# Fitting a helical minibinder to a bacterial immunity protein

How can a small protein grip a surface that is largely comfortable in water? The target here, a contact-dependent growth inhibition system immunity protein from Jatrophihabitans sp., presented a site where acidic and other polar side chains mingled with aromatic rings and glycines. A binder covering such a site must pay for the water it displaces with close packing and well-placed polar partners.

Target sequence: MKSWNSLKTLLGGYLHEDFADFHGNAWGAVDAFVQNQPEYAPQLRRQITELISASPSEADLERALVVLGLNYLPTADGWDSHRTWLLAVADRVDQLLHTSPAA

Starting minibinder, 83 residues: SEELEKFREELERELNQAQKPLDEELVRRVKALLADWRRKKGSLSEEEKQQYREQLKAINQQIGAKFAVVVAEGRARWEARVN

A model of the two together, with the target as the first chain:
Amino acid sequence: MKSWNSLKTLLGGYLHEDFADFHGNAWGAVDAFVQNQPEYAPQLRRQITELISASPSEADLERALVVLGLNYLPTADGWDSHRTWLLAVADRVDQLLHTSPAA
Amino acid sequence: SEELEKFREELERELNQAQKPLDEELVRRVKALLADWRRKKGSLSEEEKQQYREQLKAINQQIGAKFAVVVAEGRARWEARVN
Repeated sequence: MKSWNSLKTLLGGYLHEDFADFHGNAWGAVDAFVQNQPEYAPQLRRQITELISASPSEADLERALVVLGLNYLPTADGWDSHRTWLLAVADRVDQLLHTSPAA
Repeated sequence: SEELEKFREELERELNQAQKPLDEELVRRVKALLADWRRKKGSLSEEEKQQYREQLKAINQQIGAKFAVVVAEGRARWEARVN
């Protein structure tokens, strides 16, 4: 189903304005999201891909992310763009999900 | 079929609207916790700071569980219509 709830939870619930105090760094916040939201983490790549497709320019993507609750600035942390950072987030989440133990 | 596609679109709209109060609750509760944290963090012990981290984790887990229920209900409605 199309919704932005996984992105909203990540951005508003984990990458909030005090995320460094709570999670150490941006990757720590992403890792906590995967650990604590196993029902929504698998949907994150799809939501990222759909948001990028709906955002023709980097400026449009930045505005959309702010609406979804983003307070973190990836370019200040060395990323070339918000787009590049989001794709890296999707890769990290998928990697964490694929290394989860299977019973 | 065109009727199943219209049902799917209507179901998605209804589910997004049902999720909206949960989005608002998440934002409200996180912002309230962070406002309290900002007022107090300079005077908190590390153990007290850990309590705030556990509260944030609990908020996210509680709202996430409610999202999961809404999604599961929508899936059940879709499956009932298709069968």

All structures and outcomes below were computed, and none was confirmed by experiment. Each round applied one or more swaps to the working design, meaning the best variant so far, and swaps were carried forward only when they improved on it.

## Round 1: E12R

Binder Glu12, in the first helix, rested against target Met1 before this swap reversed its charge. The variant underperformed in silico and was dropped. It could not be placed reliably on the target, so its contacts offered no explanation.

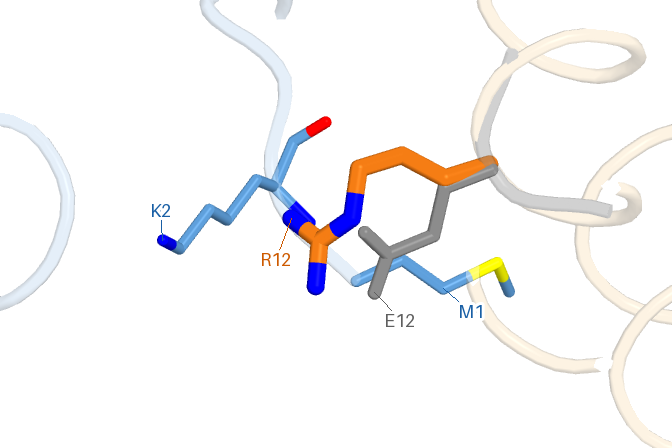
E12R near target Met1 and Lys2, with the variant laid onto the earlier design's pose; close-ups show the old side chain gray, the new one orange and target residues blue. Here and below, any dashes link polar atoms that lie close in one sampled model; the text counts only contacts that most of the models share.

## Round 2: N60Y

In the binder's second helix, tyrosine replaced Asn60, which had touched target Gly13 and Tyr14 and made backbone hydrogen bonds involving Gly13 and Gln37. The predicted effect was large and positive, and this became the working design.

Tyr60 kept those interactions, reached target Asn36, and both contacted and hydrogen-bonded to target His23. Its ring probably filled space that asparagine had left open while still offering a polar group to polar surroundings.

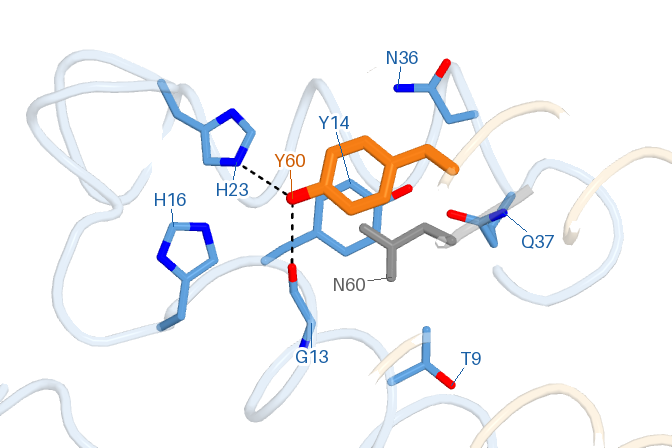
N60Y among target Gly13, Tyr14, His23, Asn36 and Gln37.

## Round 3: N16T and Y60H

Binder Asn16, in the first helix, lay against target Ser3 with a backbone hydrogen bond to Asn5. It became threonine, while Tyr60, spanning target Gly13 to His23, became histidine. The prediction hardly moved, and neither swap was kept.

Thr16 found no lasting partner. His60 lost target His23 but retained the Gly13 bond and contact with Tyr14 and Asn36, suggesting that a smaller ring could do much of tyrosine's job.

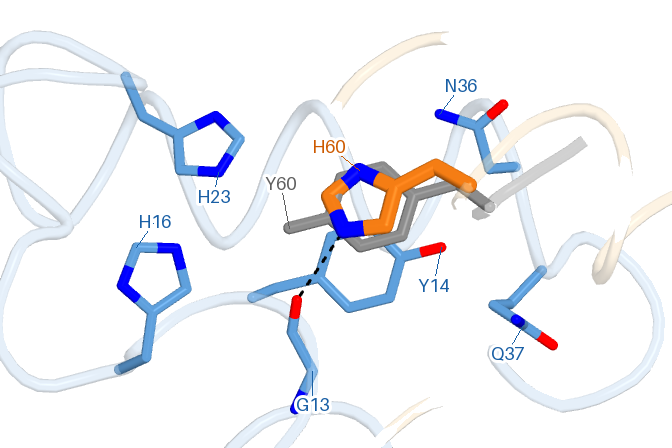
Y60H beside target Gly13, Tyr14, His23 and Asn36.

## Round 4: N16D

Binder Asn16, still touching target Ser3 and Asn5, became its charged counterpart, aspartate. The predicted effect was neutral. Asp16 lost the Ser3 contact but preserved the backbone hydrogen bond to Asn5, so the side-chain amide seemed dispensable.

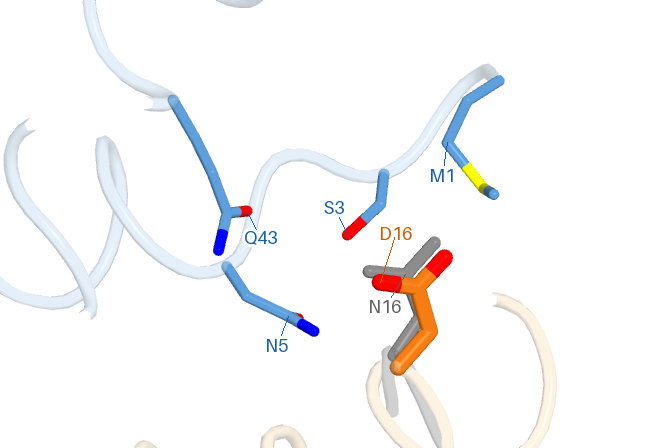
N16D with target Ser3, Asn5 and Gln43.

## Round 5: V27I and F67L

Binder Val27, over target Gly12, grew to isoleucine, while Phe67, against target Glu39 and Tyr40, shrank to leucine. The pair outperformed the working design in silico, and both swaps were carried forward.

Each new residue kept the same partners, and binder Gln19 traded packing for a hydrogen bond to target Asn5. A subtly better hydrophobic fit was plausible, but neither swap could be credited separately.

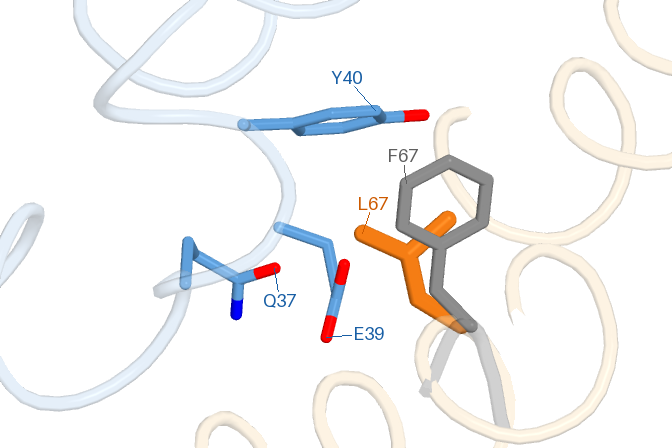
F67L next to target Gln37, Glu39 and Tyr40.

## Round 6: Q19Y and I27Y

Tyrosines replaced two first-helix binder residues: Gln19, hydrogen-bonded to target Asn5, and Ile27, covering target Gly12. By the model, binding was about as likely as before.

Tyr19 leaned on target Tyr40, while Tyr27 stayed over Gly12 and bonded to the target's Lys8 backbone. Binder Asp23 lost its bond to target Thr9, so gains and losses may have cancelled.

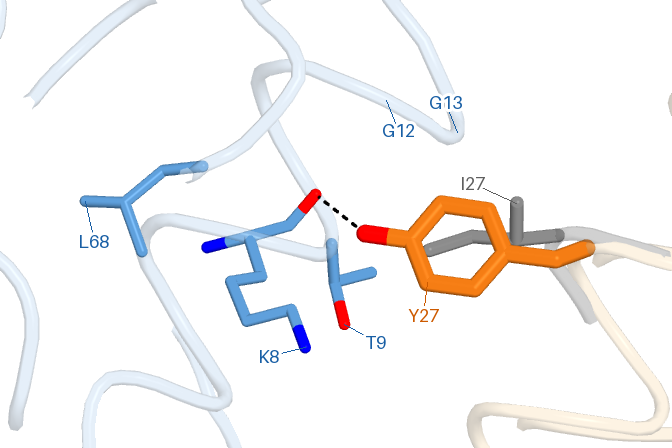
I27Y alongside target Lys8, Thr9, Gly12 and Gly13.

## Round 7: N16D

Aspartate again replaced binder Asn16, which by now only grazed target Ser3 and Asn5. The variant matched the working design in silico. Asp16 settled against Ser3, apparently too modest a contact to matter.

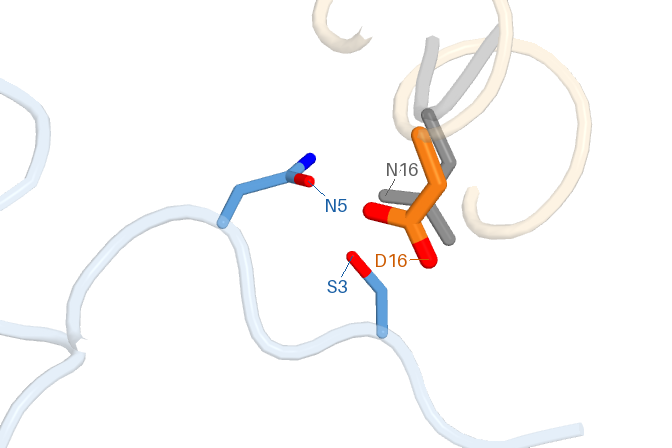
N16D near target Ser3 and Asn5.

## Round 8: K57Q

Lys57, in the binder's second helix, had no consistent target partner when it was swapped for glutamine. No clear predicted effect followed. Gln57 formed a hydrogen bond to target Asn36, but such a bond may merely replace one with water.

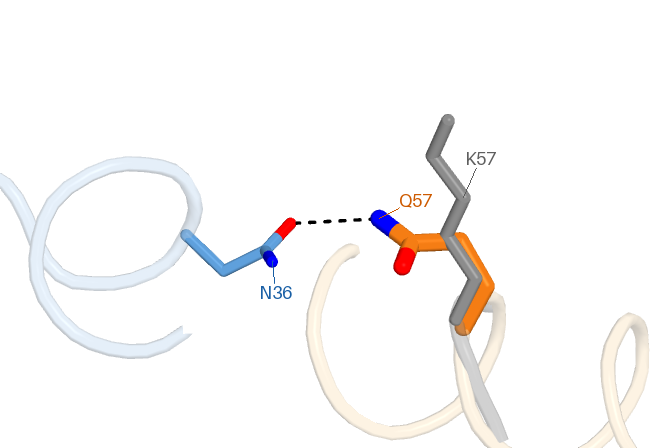
K57Q and target Asn36.

## Round 9: D23S

Serine replaced Asp23 in the binder's first helix, where aspartate had touched target Asn5 and hydrogen-bonded to Thr9 and Tyr40. The variant was more likely to bind, by the model, and became the working design.

Ser23 kept only the Thr9 bond, but binder Asn16 gained hydrogen bonds to target Asn5 and Gln43, and binder Gln19 closed against Asn5. Removing a carboxylate, which is costly to shield from water, may have let this polar patch settle.

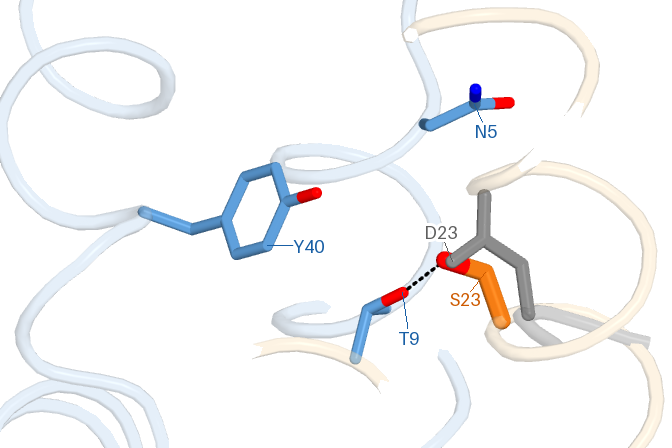
D23S among target Asn5, Thr9 and Tyr40.

## Round 10: L34V and L56G

Two binder leucines were trimmed: Leu34, against target His16, Asp18 and Phe22, to valine, and Leu56, also against Phe22, to glycine. Performance in silico stayed level, so the leucines remained.

Val34 held His16 and Asp18, but neither new residue reached Phe22. Other binder residues around that ring, such as Trp37, may have covered it adequately.

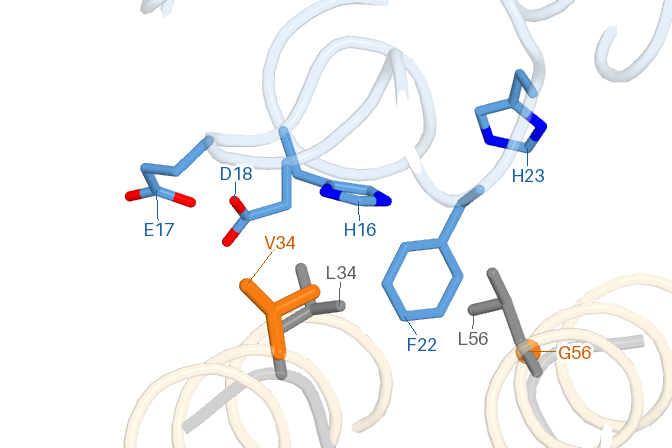
L34V and L56G around target His16, Asp18 and Phe22.

## Round 11: R53E

Binder Arg53, lying along target Phe22 from the second helix, became glutamate. The charge reversal left the prediction essentially unchanged. Glu53 still touched Phe22, although binder Trp37 lost its hydrogen bond to target Asp21. The Phe22 contact probably relied on side-chain carbons more than on charge.

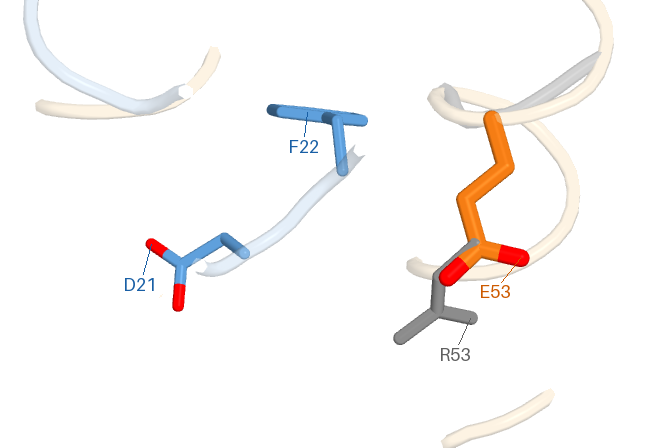
R53E beside target Asp21 and Phe22.

## Round 12: Q19M and Y60S

Methionine replaced binder Gln19, now hydrogen-bonded to target Asn5, Ser6 and Gln43. Serine replaced Tyr60, which engaged target Gly13, Tyr14, His23 and Asn36. Together they had a negative predicted effect.

Met19 engaged only target Tyr40. Ser60 bonded to target Tyr14 and Gln37 but gave up Gly13 and His23. Losing the ring, the glutamine's polar network or both could have caused the decline.

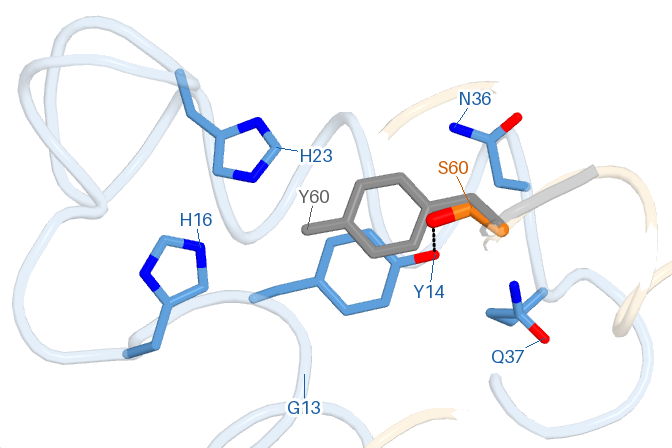
Y60S with target Gly13, Tyr14, His23, Asn36 and Gln37.

## Round 13: N16D and Q61K

Binder Asn16, in contact with target Ser3, Asn5 and Gln43, became aspartate, and Gln61, which just brushed target Asn36, became lysine. The model rated binding neither more nor less likely.

Asp16 added hydrogen bonds to Ser3 and Asn5, while Lys61 remained peripheral. Binder Gln19 lost its bonds to target Asn5, Ser6 and Gln43, so one polar network seemingly substituted for another.

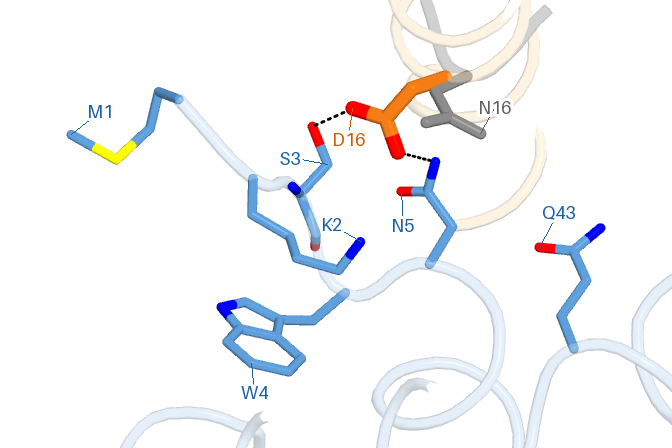
N16D near target Ser3, Trp4, Asn5 and Gln43.

## Round 14: S23L and K31Y

Binder Ser23, bonded to target Thr9, became leucine, and Lys31, at the fringe of target Gly12 and Asn71, became tyrosine. This combination underperformed in silico.

Leu23 pressed against target Lys8 and Thr9 without the hydrogen bond, while Tyr31 bonded to the Gly12 backbone and touched target His16. Binder Asn16 and Gln19 both lost hydrogen bonds, which may have outweighed the additions, though neither swap was isolated.

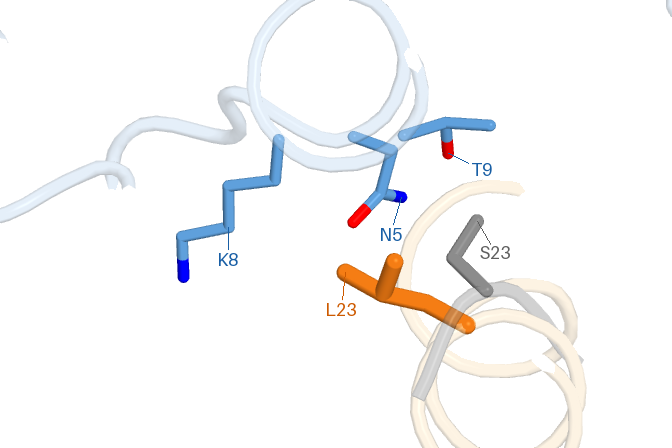
S23L next to target Asn5, Lys8 and Thr9.

## Round 15: I27E

Glutamate replaced binder Ile27, which lay across target Lys8, Thr9 and Gly12. The result was a tie in silico. Glu27 stayed over Gly12 and formed a salt bridge with Lys8, perhaps repaying the lost hydrophobic contact.

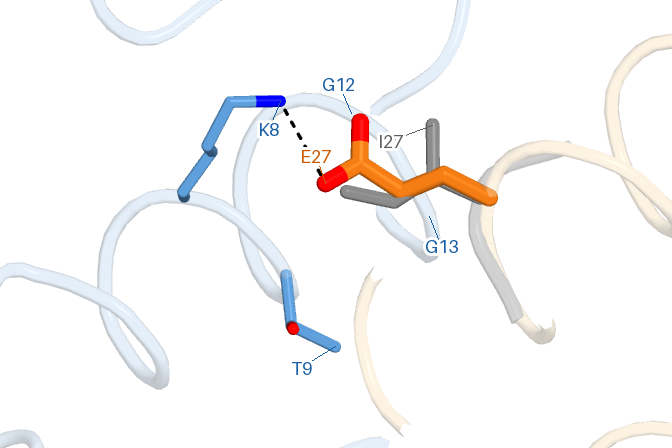
I27E alongside target Lys8, Thr9, Gly12 and Gly13.

## Round 16: Q19L and Y60N

Binder Gln19, the partner of target Asn5, Ser6, Tyr40 and Gln43, became leucine. Tyr60, bonded to target Gly13 and His23, reverted to asparagine. By the model, the variant was less likely to bind.

Leu19 retained only Tyr40, and Asn60 met target Tyr14, Asn36 and Gln37 without bonding to Gly13 or His23. This fitted the preference for tyrosine in round 2, although the glutamine's removal may have contributed.

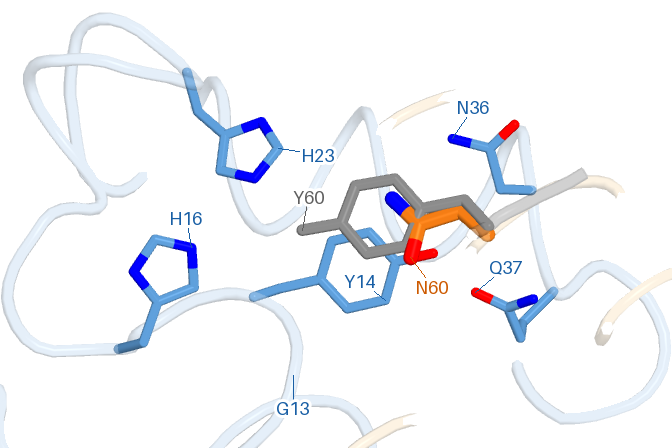
Y60N among target Gly13, Tyr14, His23, Asn36 and Gln37.

## Round 17: S23F and V30T

Phenylalanine replaced binder Ser23, bonded to target Thr9, and threonine replaced Val30, which covered target Gly13 and His16. The predicted effect was negligible.

Phe23 spread over target Asn5, Thr9 and Tyr40, while Thr30 kept only Gly13. The ring's packing may have offset hydrogen bonds lost by binder Asn16 and Gln19, so position 23 did not appear to require a small residue.

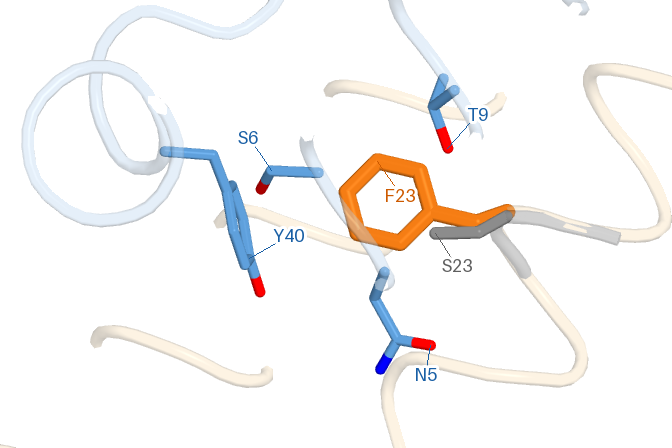
S23F with target Asn5, Ser6, Thr9 and Tyr40.

## Round 18: N16D

Binder Asn16, touching target Ser3 and bonded to Asn5 and Gln43, became aspartate with no accompanying swap. The variant performed on a par with the working design in silico. Asp16 reproduced all those contacts, suggesting indifference to a negative charge here.

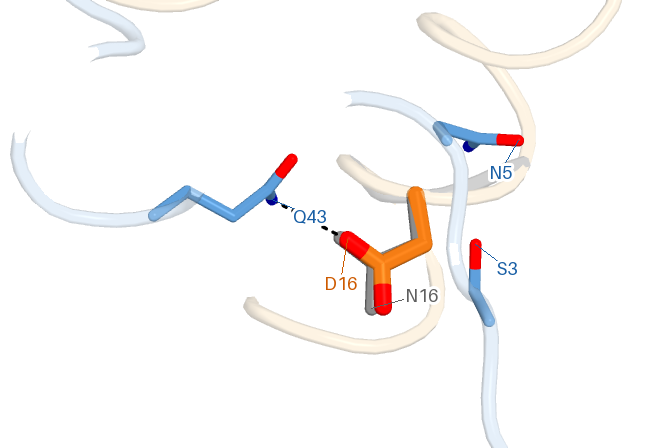
N16D beside target Ser3, Asn5 and Gln43.

## Round 19: N16L and L26F

Leucine replaced binder Asn16 at target Ser3, Asn5 and Gln43, while phenylalanine replaced Leu26, seated on target Thr9, Gly13 and Tyr14. The predicted effect was strongly negative.

Leu16 kept only Ser3, and binder Gln19 lost its bonds to target Asn5 and Ser6. Phe26 retained leucine's partners. Stripping polar groups from the network or wedging a larger ring into the interface could each have been responsible.

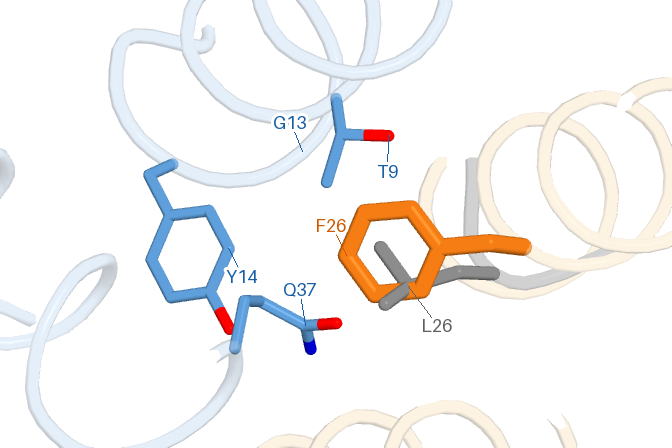
L26F near target Thr9, Gly13, Tyr14 and Gln37.

## The resulting design

The best design overall came from round 9 and carried D23S, V27I, N60Y and F67L. It far outperformed the start in silico, and its interface was predicted with confidence.

Final sequence: SEELEKFREELERELNQAQKPLSEELIRRVKALLADWRRKKGSLSEEEKQQYREQLKAIYQQIGAKLAVVVAEGRARWEARVN

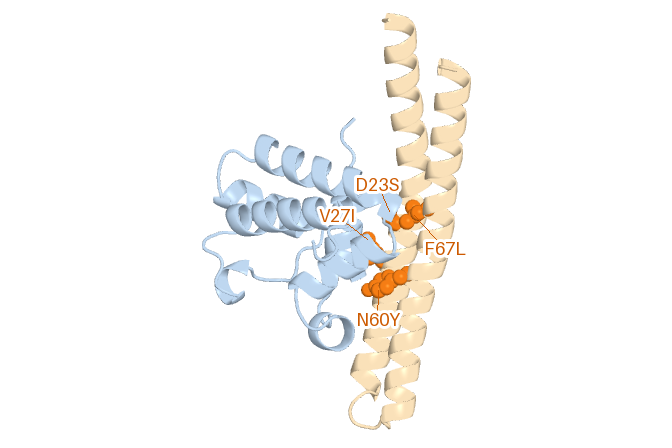
The final complex, with the target pale blue, the binder pale orange and side chains that differ from the start as orange spheres.

## What the target wants from a binder

The predictions most clearly favored a polar aromatic ring at binder position 60, bonded to the target's Gly13 backbone and resting on Tyr14 and Asn36. Tyrosine also reached target His23, while histidine held level in a paired swap. At position 23 they favored serine over aspartate, with binder Asn16 and Gln19 nearby bonding to target Asn5, Ser6 and Gln43.

Hydrophobic binder residues supplied much of the modelled packing. Leu26, Ile27 and Val30 covered the region around target Gly12 and Gly13, and Leu67 and Val71 met target Tyr40. Ile27 and Leu67 were favored as a pair, though position 27 tolerated quite different side chains. Binder Leu34, Trp37, Tyr52, Arg53 and Leu56 surrounded target Phe22 with some latitude. Binder Arg38 and Lys41, never varied, offered positive charge to target Glu17, Asp18 and Asp21.

The predictions argued against arginine at binder position 12 and against several combinations: a small polar residue at 60 with a hydrophobic one at 19, Leu23 with Tyr31, and especially Leu16 with Phe26. Extra hydrogen bonds or salt bridges often brought no predicted gain, so a new contact is best judged alongside whatever its neighbors give up.